The target is a xylanase from Actinomycetes: MAGEERQQQQQQDRRAAATIVTSTGKSGNSVAFTFDDGPDPTHTPAMLDVLKKHGVKAVFCLWGDHVRQYPNLVKRIADEGHVLCNHSMSHSDMGGWSAAQVRSDLEATNALIQQAAPGARIAYFRAPYGSWGQAGDVAEQLGMTPLGWRMDIQDWTPPGAGELARRLRDGITPGAVVLMHDGGGDRSQTVQAVDTVIPEFKANGWSFDLPAGG

The starting design is a 63-residue minibinder: MRKTKQELKNEVVKALDQAYRDVKYQIHLAKKAGIDQGKLDELEAAVYAVFLEEVDKINEVFQ

Folding the sequences together gives this model.
């Protein structure tokens, strides 16, 4: 009895770890850009303009509270071909929450996203602070792929647009999922860095892909 | 360049949102430091209720 419970827990732990995506899953120079904490009424439109200018699709991980405030931007994200990702209602650290508490938050957030962009697929969930707890399993039960990252440029400090561009150039690896932000603060440096590096990456043979799963 | 009513409203909401985010971040740090998570969750819920009320008031002012 005790051995079976421990083995079941070990299998569950291995499954949860194995399903947290940090890569595009493609060989070669493949990268996925992802943006947390939007929509933001200033920075999300600016980022969408940059992505449209360069023909790149990305993942946007949204707060339910921001979806409620700016539903037209959620619709624009979806209409311009980007992929939606749940980032909780209010960015609480849910690492210690029960599965029921996590489910309630994620379902409410998904409902707001669906109301703003009817029929759009919510493909991913990313836990606030990377504090997964029960949230990986709950996200999968709700039909979302748990999304981590391989590379975090720490654009929230912020260090200057030139430094962000340098971190992107020096830090990307084949298949990397890159964590960035288009909300939750002044993200003008992130917008500028992304605008700068996309044509450089394309010239160097990088493809912009989505994270694996979804 | 002159800001529209909607742009001015957005700036007020963004300032409030930033303050609330700062509180949530400090609550997250307190949880990591071992402060009572249940009481911190209650505090966060109370702060969130105030945030929602103030957003509603801002929306009314800028109608």
């Amino acid at each position: 009895m005790a051995g079976e419970e421990r083995q079941q827990q070990q299998q569950q732990d291995r499954r949860a770890a194995a399903t947290i995506v940090t890569s595009t899953g493609k060989s070669g120079n493949s990268v996925a850009f992802t943006f947390d904490d939007g929509p933001d009424p200033t920075h999300t439109p600016a980022m969408l303009d940059v992505l449209k200018k360069h023909g790149v699709k990305a993942v946007f991980c949204l707060w339910g509270d921001h979806v409620r405030q700016y539903p037209n931007l959620v619709k624009r994200i979806a209409d311009e071909g980007h992929v939606l990702c749940n980032h909780s209602m209010s960015h609480s650290d849910m690492g210690g929450w029960s599965a029921a508490q996590v489910r309630s938050d994620l379902e409410a957030t998904n409902a707001l996203i669906q109301q703003a962009a009817p029929g759009a697929r919510i493909a991913y969930f990313r836990a606030p602070y990377g504090s997964w707890g029960q949230a990986g399993d709950v996200a999968e039960q709700l039909g979302m792929t748990p999304l981590g990252w391989r590379m975090d440029i720490q654009d929230w400090t912020p260090p200057g647009a030139g430094e962000l561009a340098r971190r992107l150039r020096d830090g990307i690896t084949p298949g990397a999922v890159v964590l960035m932000h288009d909300g939750g603060g002044d993200r003008s440096q992130t917008v500028q860095a992304v605008d700068t590096v996309i044509p450089e990456f394309k010239a160097n043979g990088w493809s912009f892909d989505l994270p694996a799963g979804g | 360049m002159r800001k529209t009513k909607q742009e001015l409203k957005n700036e007020v909401v963004k300032a409030l949102d930033q303050a609330y985010r700062d509180v949530k971040y400090q609550i997250h740090l307190a949880k990591k430091a071992g402060i009572d998570q249940g009481k911190l969750d209650e505090l966060e819920a109370a702060v969130y209720a105030v945030f929602l009320e103030e957003v509603d008031k801002i929306n009314e002012v800028f109608q």

The site is mostly loops, with some helical segments. It mixes aromatic target residues, such as Trp63 and Tyr129, with acidic ones, such as Asp37, Asp65 and Asp93. The binder meets it with helix 1 and part of helix 2.

All the structures and binding effects described here are computed, with none measured at the bench. Each mutant is built on the best design so far, called the baseline, and compared with it.

What happens when we swap lysine 24 to methionine in the binder's first helix?

Result: The mutant is predicted to bind far worse. Lys24 rests against target Trp63 and hydrogen bonds to the backbone of target Ser90, whereas the mutant has no reliable bound position. Methionine is similar in shape but lacks the charged tip, which suggests that the tip matters.

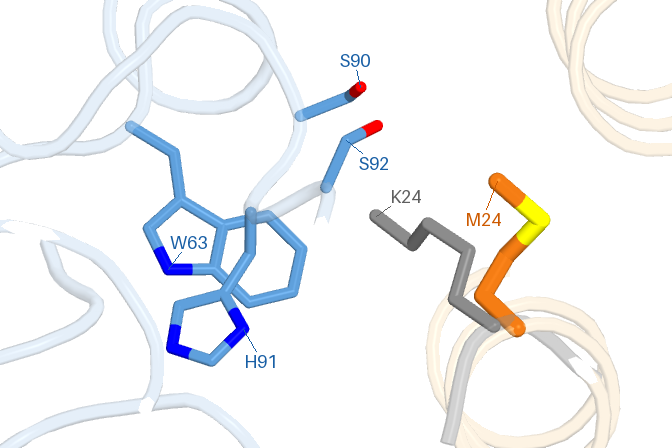
Lysine 24 to methionine, overlaid on the earlier pose near target Trp63 and Ser90, with the old side chain gray, the new one orange and target residues blue. These views use one predicted model apiece and draw its polar contacts as dashes; the discussion ignores those that don't recur across predictions.

What about lysine 24 to arginine, which keeps the charge?

Result: This swap is also predicted to weaken binding greatly. The binder again cannot be placed with confidence, so charge alone seems insufficient. Arginine's broad, flat end may fit poorly beside target Trp63 and Ser90. Lysine stays.

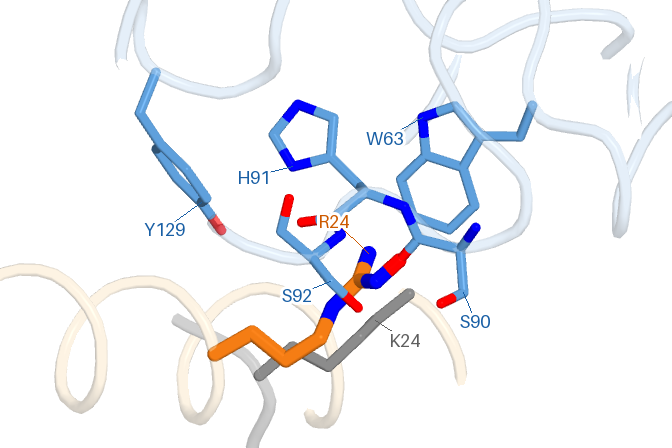
Lysine 24 to arginine, with target Trp63, Ser90, His91, Ser92 and Tyr129.

One turn along the helix, what does histidine 28 to alanine do?

Result: The predicted effect is strongly negative. His28 hydrogen bonds to target Asp93 and lies against both that residue and target Tyr129. The mutant yields no trustworthy complex, probably because a methyl group can neither make the bond nor fill the ring's space.

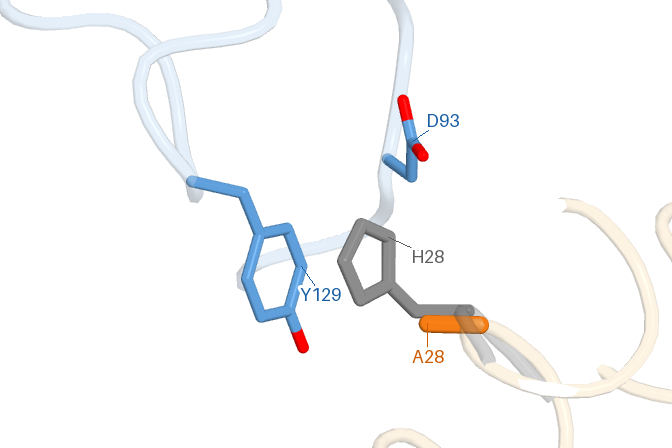
Histidine 28 to alanine, overlaid on the earlier pose beside target Asp93 and Tyr129.

How does lysine 14 to serine in helix 1 fare together with aspartate 41 to asparagine in helix 2?

Result: The pair is predicted to strengthen binding greatly and becomes the baseline. Lys14 touches target Pro41 and bonds to Thr42, while the smaller Ser14 hydrogen bonds to the backbone of target Gly185. Binder Asp41 only grazes target Trp97, but Asn41 hydrogen bonds to it.

Binder Asp17 and Gln18 also settle against target Gly184 and Gly185. A closer fit to this loop may outweigh the apparent costs: Asp17 nears the like-charged target Asp40, and binder Glu44 loses its bond to target Ser92. Neither swap can be credited alone.

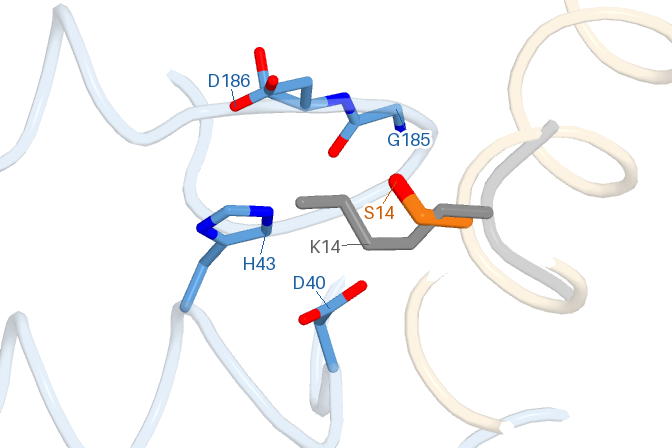
Lysine 14 to serine, with the old binder overlaid on the new pose near target Asp40, His43, Gly185 and Asp186.

What if helix 1 gains aromatic rings, through leucine 29 to tryptophan and lysine 32 to tyrosine?

Result: This mutant is predicted to bind much worse. Neither original residue contacts the target consistently, and the mutant's placement is uncertain, so the contacts do not explain the loss.

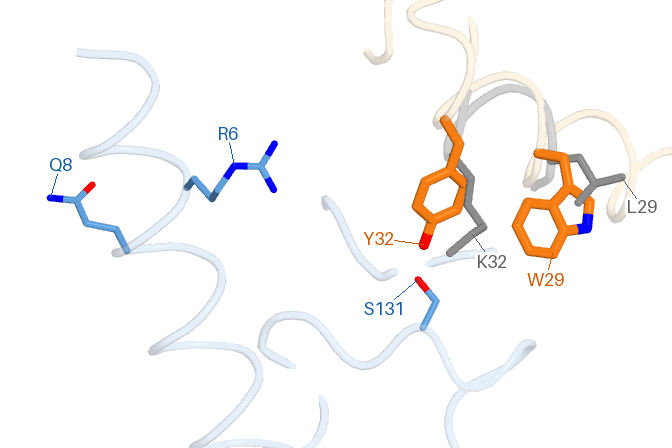
Leucine 29 to tryptophan and lysine 32 to tyrosine, with target Arg6, Gln8 and Ser131.

In helix 2, what comes of swapping glutamate 44 to arginine?

Result: Binding is predicted to weaken sharply. Glu44 sits against target Ser92 and hydrogen bonds to the backbone of target Asp93. With arginine, no dependable binding mode emerges. A longer, positive hydrogen bond donor is probably a poor substitute for an acceptor here.

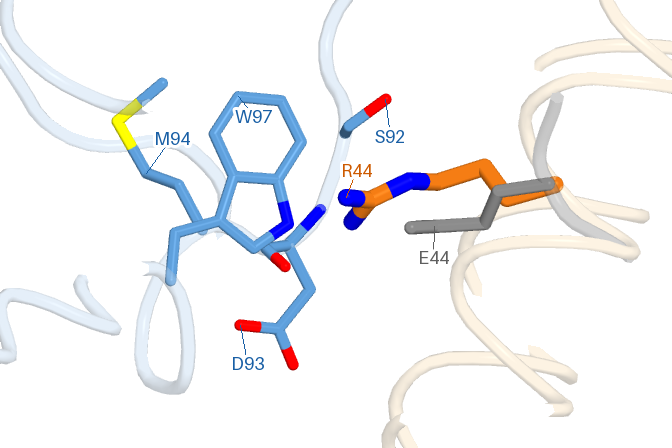
Glutamate 44 to arginine, overlaid on the earlier pose near target Ser92, Asp93 and Trp97.

How about asparagine 41 to lysine, one turn away?

Result: The predicted effect is negative, so asparagine stays. Lys41 gives up the hydrogen bond to target Trp97 and merely brushes target Gln101. Binder Glu44 also loses its bond to the target backbone. The long side chain seems to find nothing that compensates.

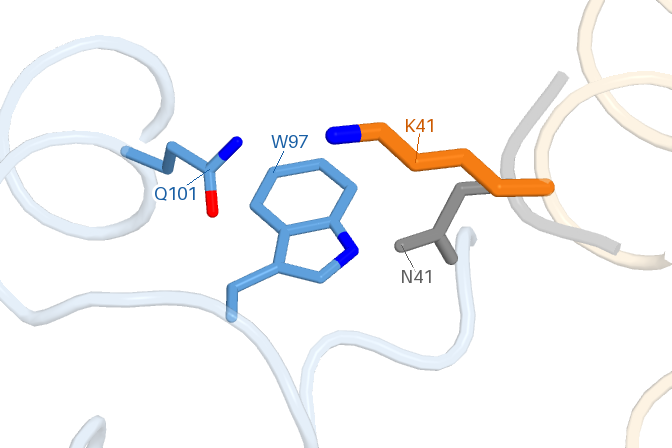
Asparagine 41 to lysine, beside target Trp97 and Gln101.

Back in helix 1, how does histidine 28 to isoleucine compare?

Result: It is predicted to bind far worse than the baseline, with no convincing bound arrangement. Isoleucine has more bulk than alanine, but offers neither a hydrogen bond for target Asp93 nor a flat ring for target Tyr129. Bulk alone appears inadequate.

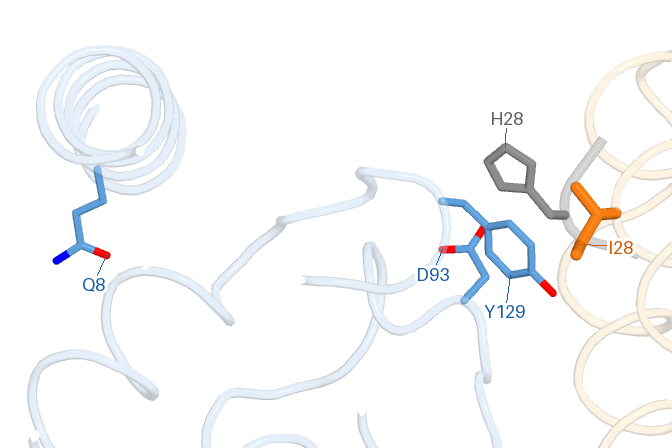
Histidine 28 to isoleucine, with target Gln8, Asp93 and Tyr129.

What follows from pairing asparagine 41 to serine with glutamate 44 to alanine?

Result: Together, the swaps are predicted to weaken binding greatly. The shorter side chains lose steady contact with target Trp97, Ser92 and Asp93. Binder Lys24 also stops leaning on target Ser92, and binder Lys31 lets go of target Asp93. New contacts from binder Gln18 to target Arg187 and binder Arg21 to target Trp156 apparently cannot make up for this. Each swap's share is unknown.

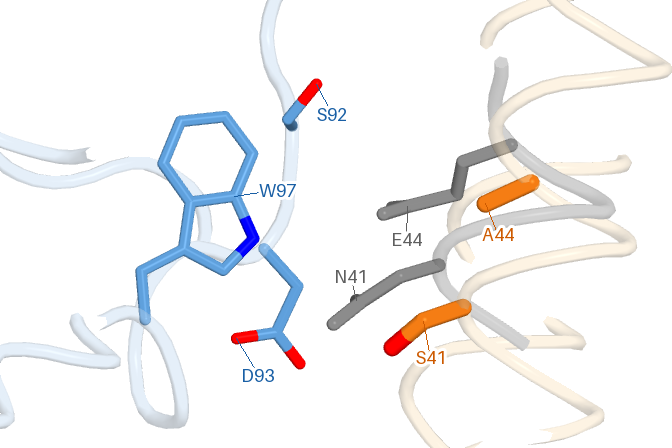
Asparagine 41 to serine and glutamate 44 to alanine, near target Ser92, Asp93 and Trp97.

In the middle of helix 1, what does arginine 21 to leucine do?

Result: The mutant is predicted to bind better, and Leu21 joins the baseline. Arg21 forms a salt bridge with target Asp37 and a hydrogen bond with target His181, but sits near the positive target Arg187. Leucine instead nestles against target Trp63, His91 and Gly184. Binder Asp17 and Phe51 also reach Trp63, although binder Gln18 leaves target Gly185. Nonpolar packing and relief from repulsion plausibly outweigh the salt bridge.

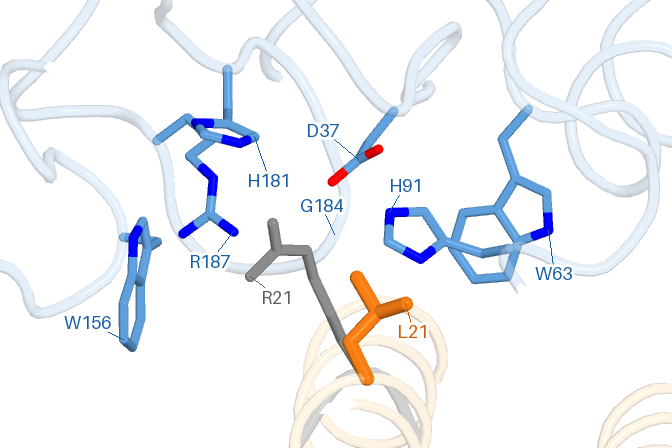
Arginine 21 to leucine, among target Asp37, Trp63, His91, His181, Gly184 and Arg187.

What happens with a polar swap, histidine 28 to asparagine?

Result: The predicted effect is strongly negative. Like histidine, Asn28 bonds to target Asp93 and touches target Tyr129. Binder Lys31 no longer rests on Asp93, while binder Gln18 gains contacts along the target's Gly184 loop. These shifts do not readily explain so large a loss, though a small amide may cover Tyr129 less well than a ring does.

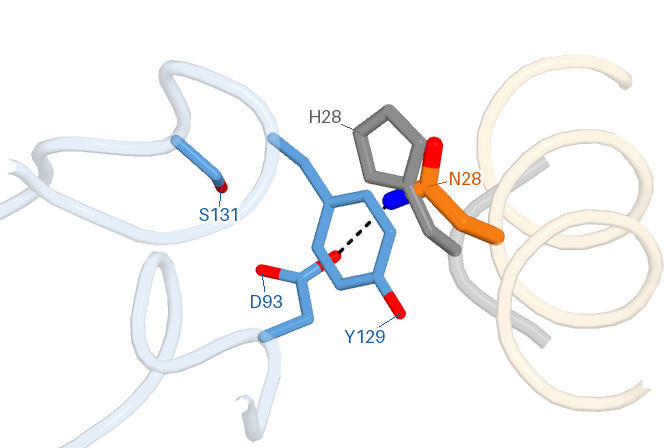
Histidine 28 to asparagine, beside target Asp93, Tyr129 and Ser131.

How does leucine 21 to glutamate fare alongside tyrosine 48 to phenylalanine in helix 2?

Result: This mutant is predicted to bind much worse. Glu21 trades leucine's packing for hydrogen bonds to target His91 and Tyr129. Phe48 still touches target Asp65 and Ser90, but lacks the hydroxyl that bonds to Asp65. Binder Asp17 and Tyr20 slip off target Trp63, although binder Lys24 gains contact with target Ser90 and His91. Burying a charge near target Asp37 may be costly, but either swap could be responsible.

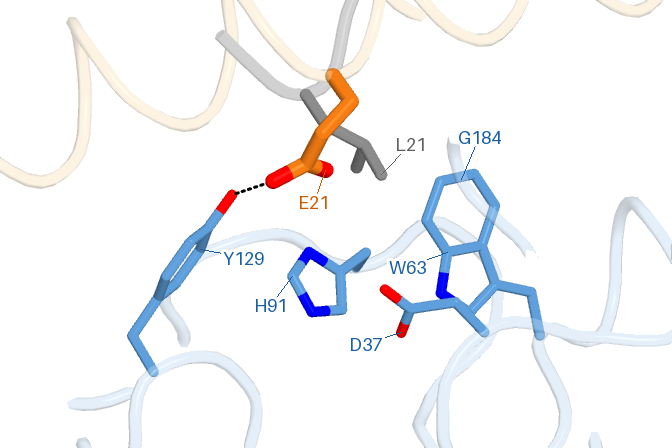
Leucine 21 to glutamate, among target Asp37, Trp63, His91 and Tyr129.

What about tyrosine 48 to arginine?

Result: This swap is predicted to strengthen binding and is carried into the baseline. Arg48 keeps the contact with target Ser90 and replaces tyrosine's hydrogen bond to target Asp65 with a salt bridge. That attraction seems to outweigh the nearby positive charge of target Arg68. Binder Leu52 now touches Asp65 too, and binder Ser14 and Asn41 regain bonds to target Gly185 and Trp97.

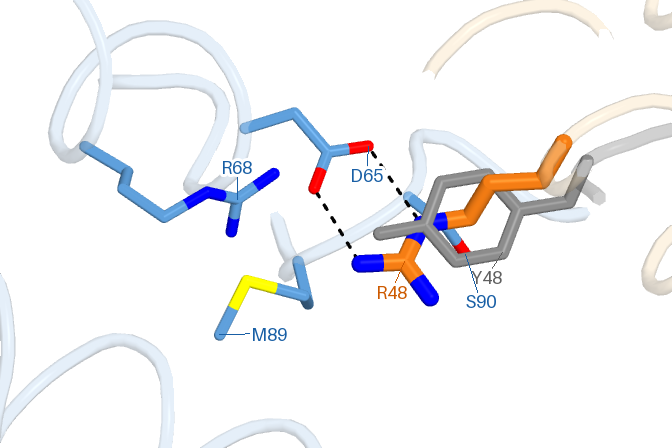
Tyrosine 48 to arginine, with target Asp65, Arg68, Met89 and Ser90.

How does the binder respond to leucine 21 to threonine?

Result: It is predicted to bind worse, so leucine stays. Thr21 hydrogen bonds to the backbone of target Gly184 but gives up the packing against target Trp63 and His91. Binder Asn10 and Ser14 lose hydrogen bonds, while binder Lys24 and Tyr25 pick up contacts. This spot seems to value nonpolar bulk over a polar bond.

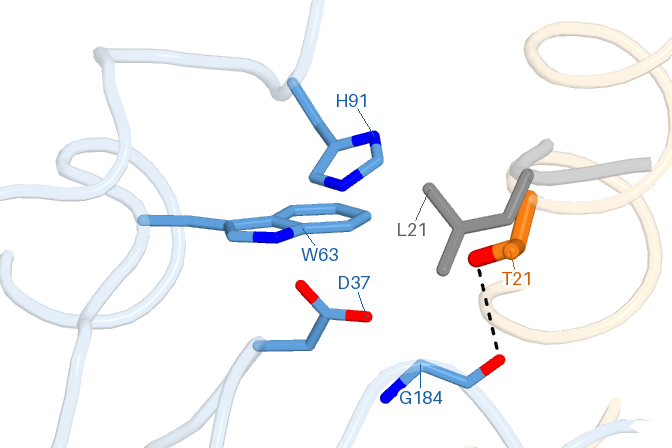
Leucine 21 to threonine, among target Asp37, Trp63, His91 and Gly184.

What does histidine 28 to lysine do, placing a positive charge near target Asp93?

Result: Binding is predicted to weaken greatly. Lys28 touches target Asp93 and Tyr129, but loses the hydrogen bond and forms no salt bridge. Binder Ser14 and Lys31 also lose bonds to the target backbone, and binder Asp17 leaves target Trp63. Histidine's geometry seems to matter more than an opposite charge.

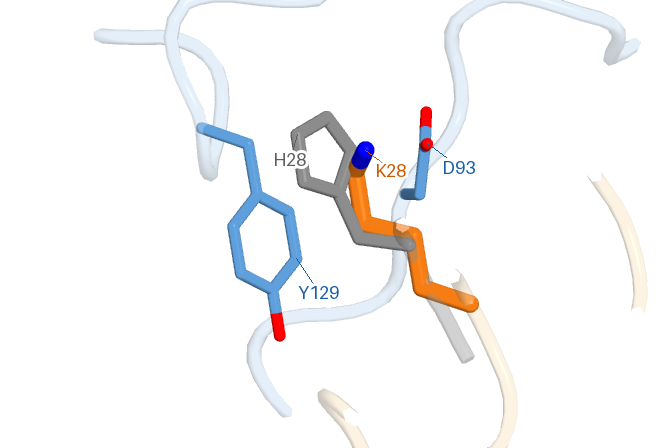
Histidine 28 to lysine, beside target Asp93 and Tyr129.

In helix 2, what comes of asparagine 41 to aspartate plus phenylalanine 51 to tyrosine?

Result: Predicted binding is essentially unchanged, and the baseline stands. Asp41 keeps the hydrogen bond to target Trp97. Tyr51 stays against target Trp63 and adds a bond to target His66. Both swaps may be neutral, or their effects may cancel.

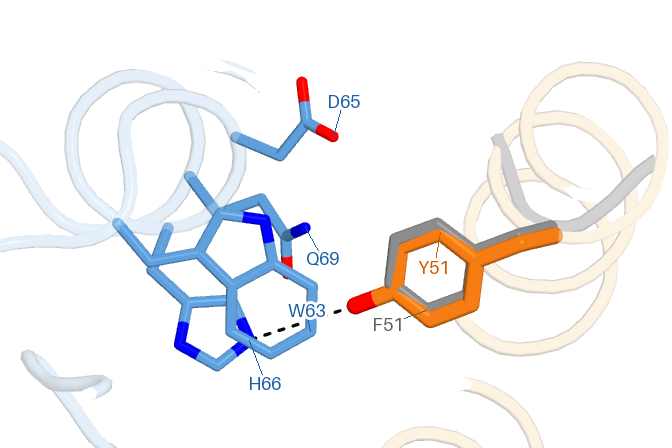
Phenylalanine 51 to tyrosine, with target Trp63, Asp65, His66 and Gln69.

The best design in the series carries lysine 14 to serine, arginine 21 to leucine, aspartate 41 to asparagine and tyrosine 48 to arginine. Its interface is modelled with confidence, and it is predicted to bind far better than the start.

Its sequence is: MRKTKQELKNEVVSALDQAYLDVKYQIHLAKKAGIDQGKLNELEAAVRAVFLEEVDKINEVFQ

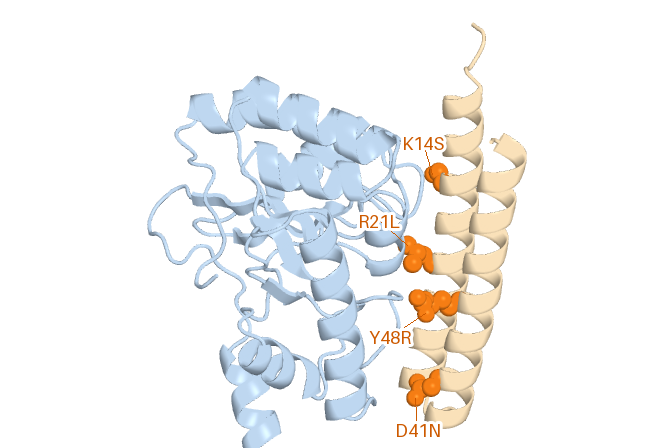
The final complex, with the target pale blue, the binder pale orange and side chains that differ from the start as orange spheres.

For this target, the predictions favor a first helix built around Leu21, Lys24 and His28. Position 21 suits a sizeable nonpolar side chain against target Trp63 and His91. Position 24 prefers lysine's slim, charged tip beside the target loop from Ser90 to Ser92. Position 28 prefers histidine, whose ring both bonds to target Asp93 and lies against target Tyr129.

On the binder's second helix, they favor Glu44 reaching the backbone of target Asp93 and Arg48 pairing with target Asp65. A small, polar Ser14 by the target's Gly185 loop and Asn41 by target Trp97 are favored as a pair, though aspartate may serve at 41 too.

The predictions argue against replacing binder Lys24 or His28, putting polar or charged groups at 21, placing positive charges at 41 or 44, shortening both of those side chains, or adding large aromatics at 29 and 32 together. Overall, they favor side chains that match the local shape as well as the chemistry, since an added hydrogen bond does not reliably improve predicted binding.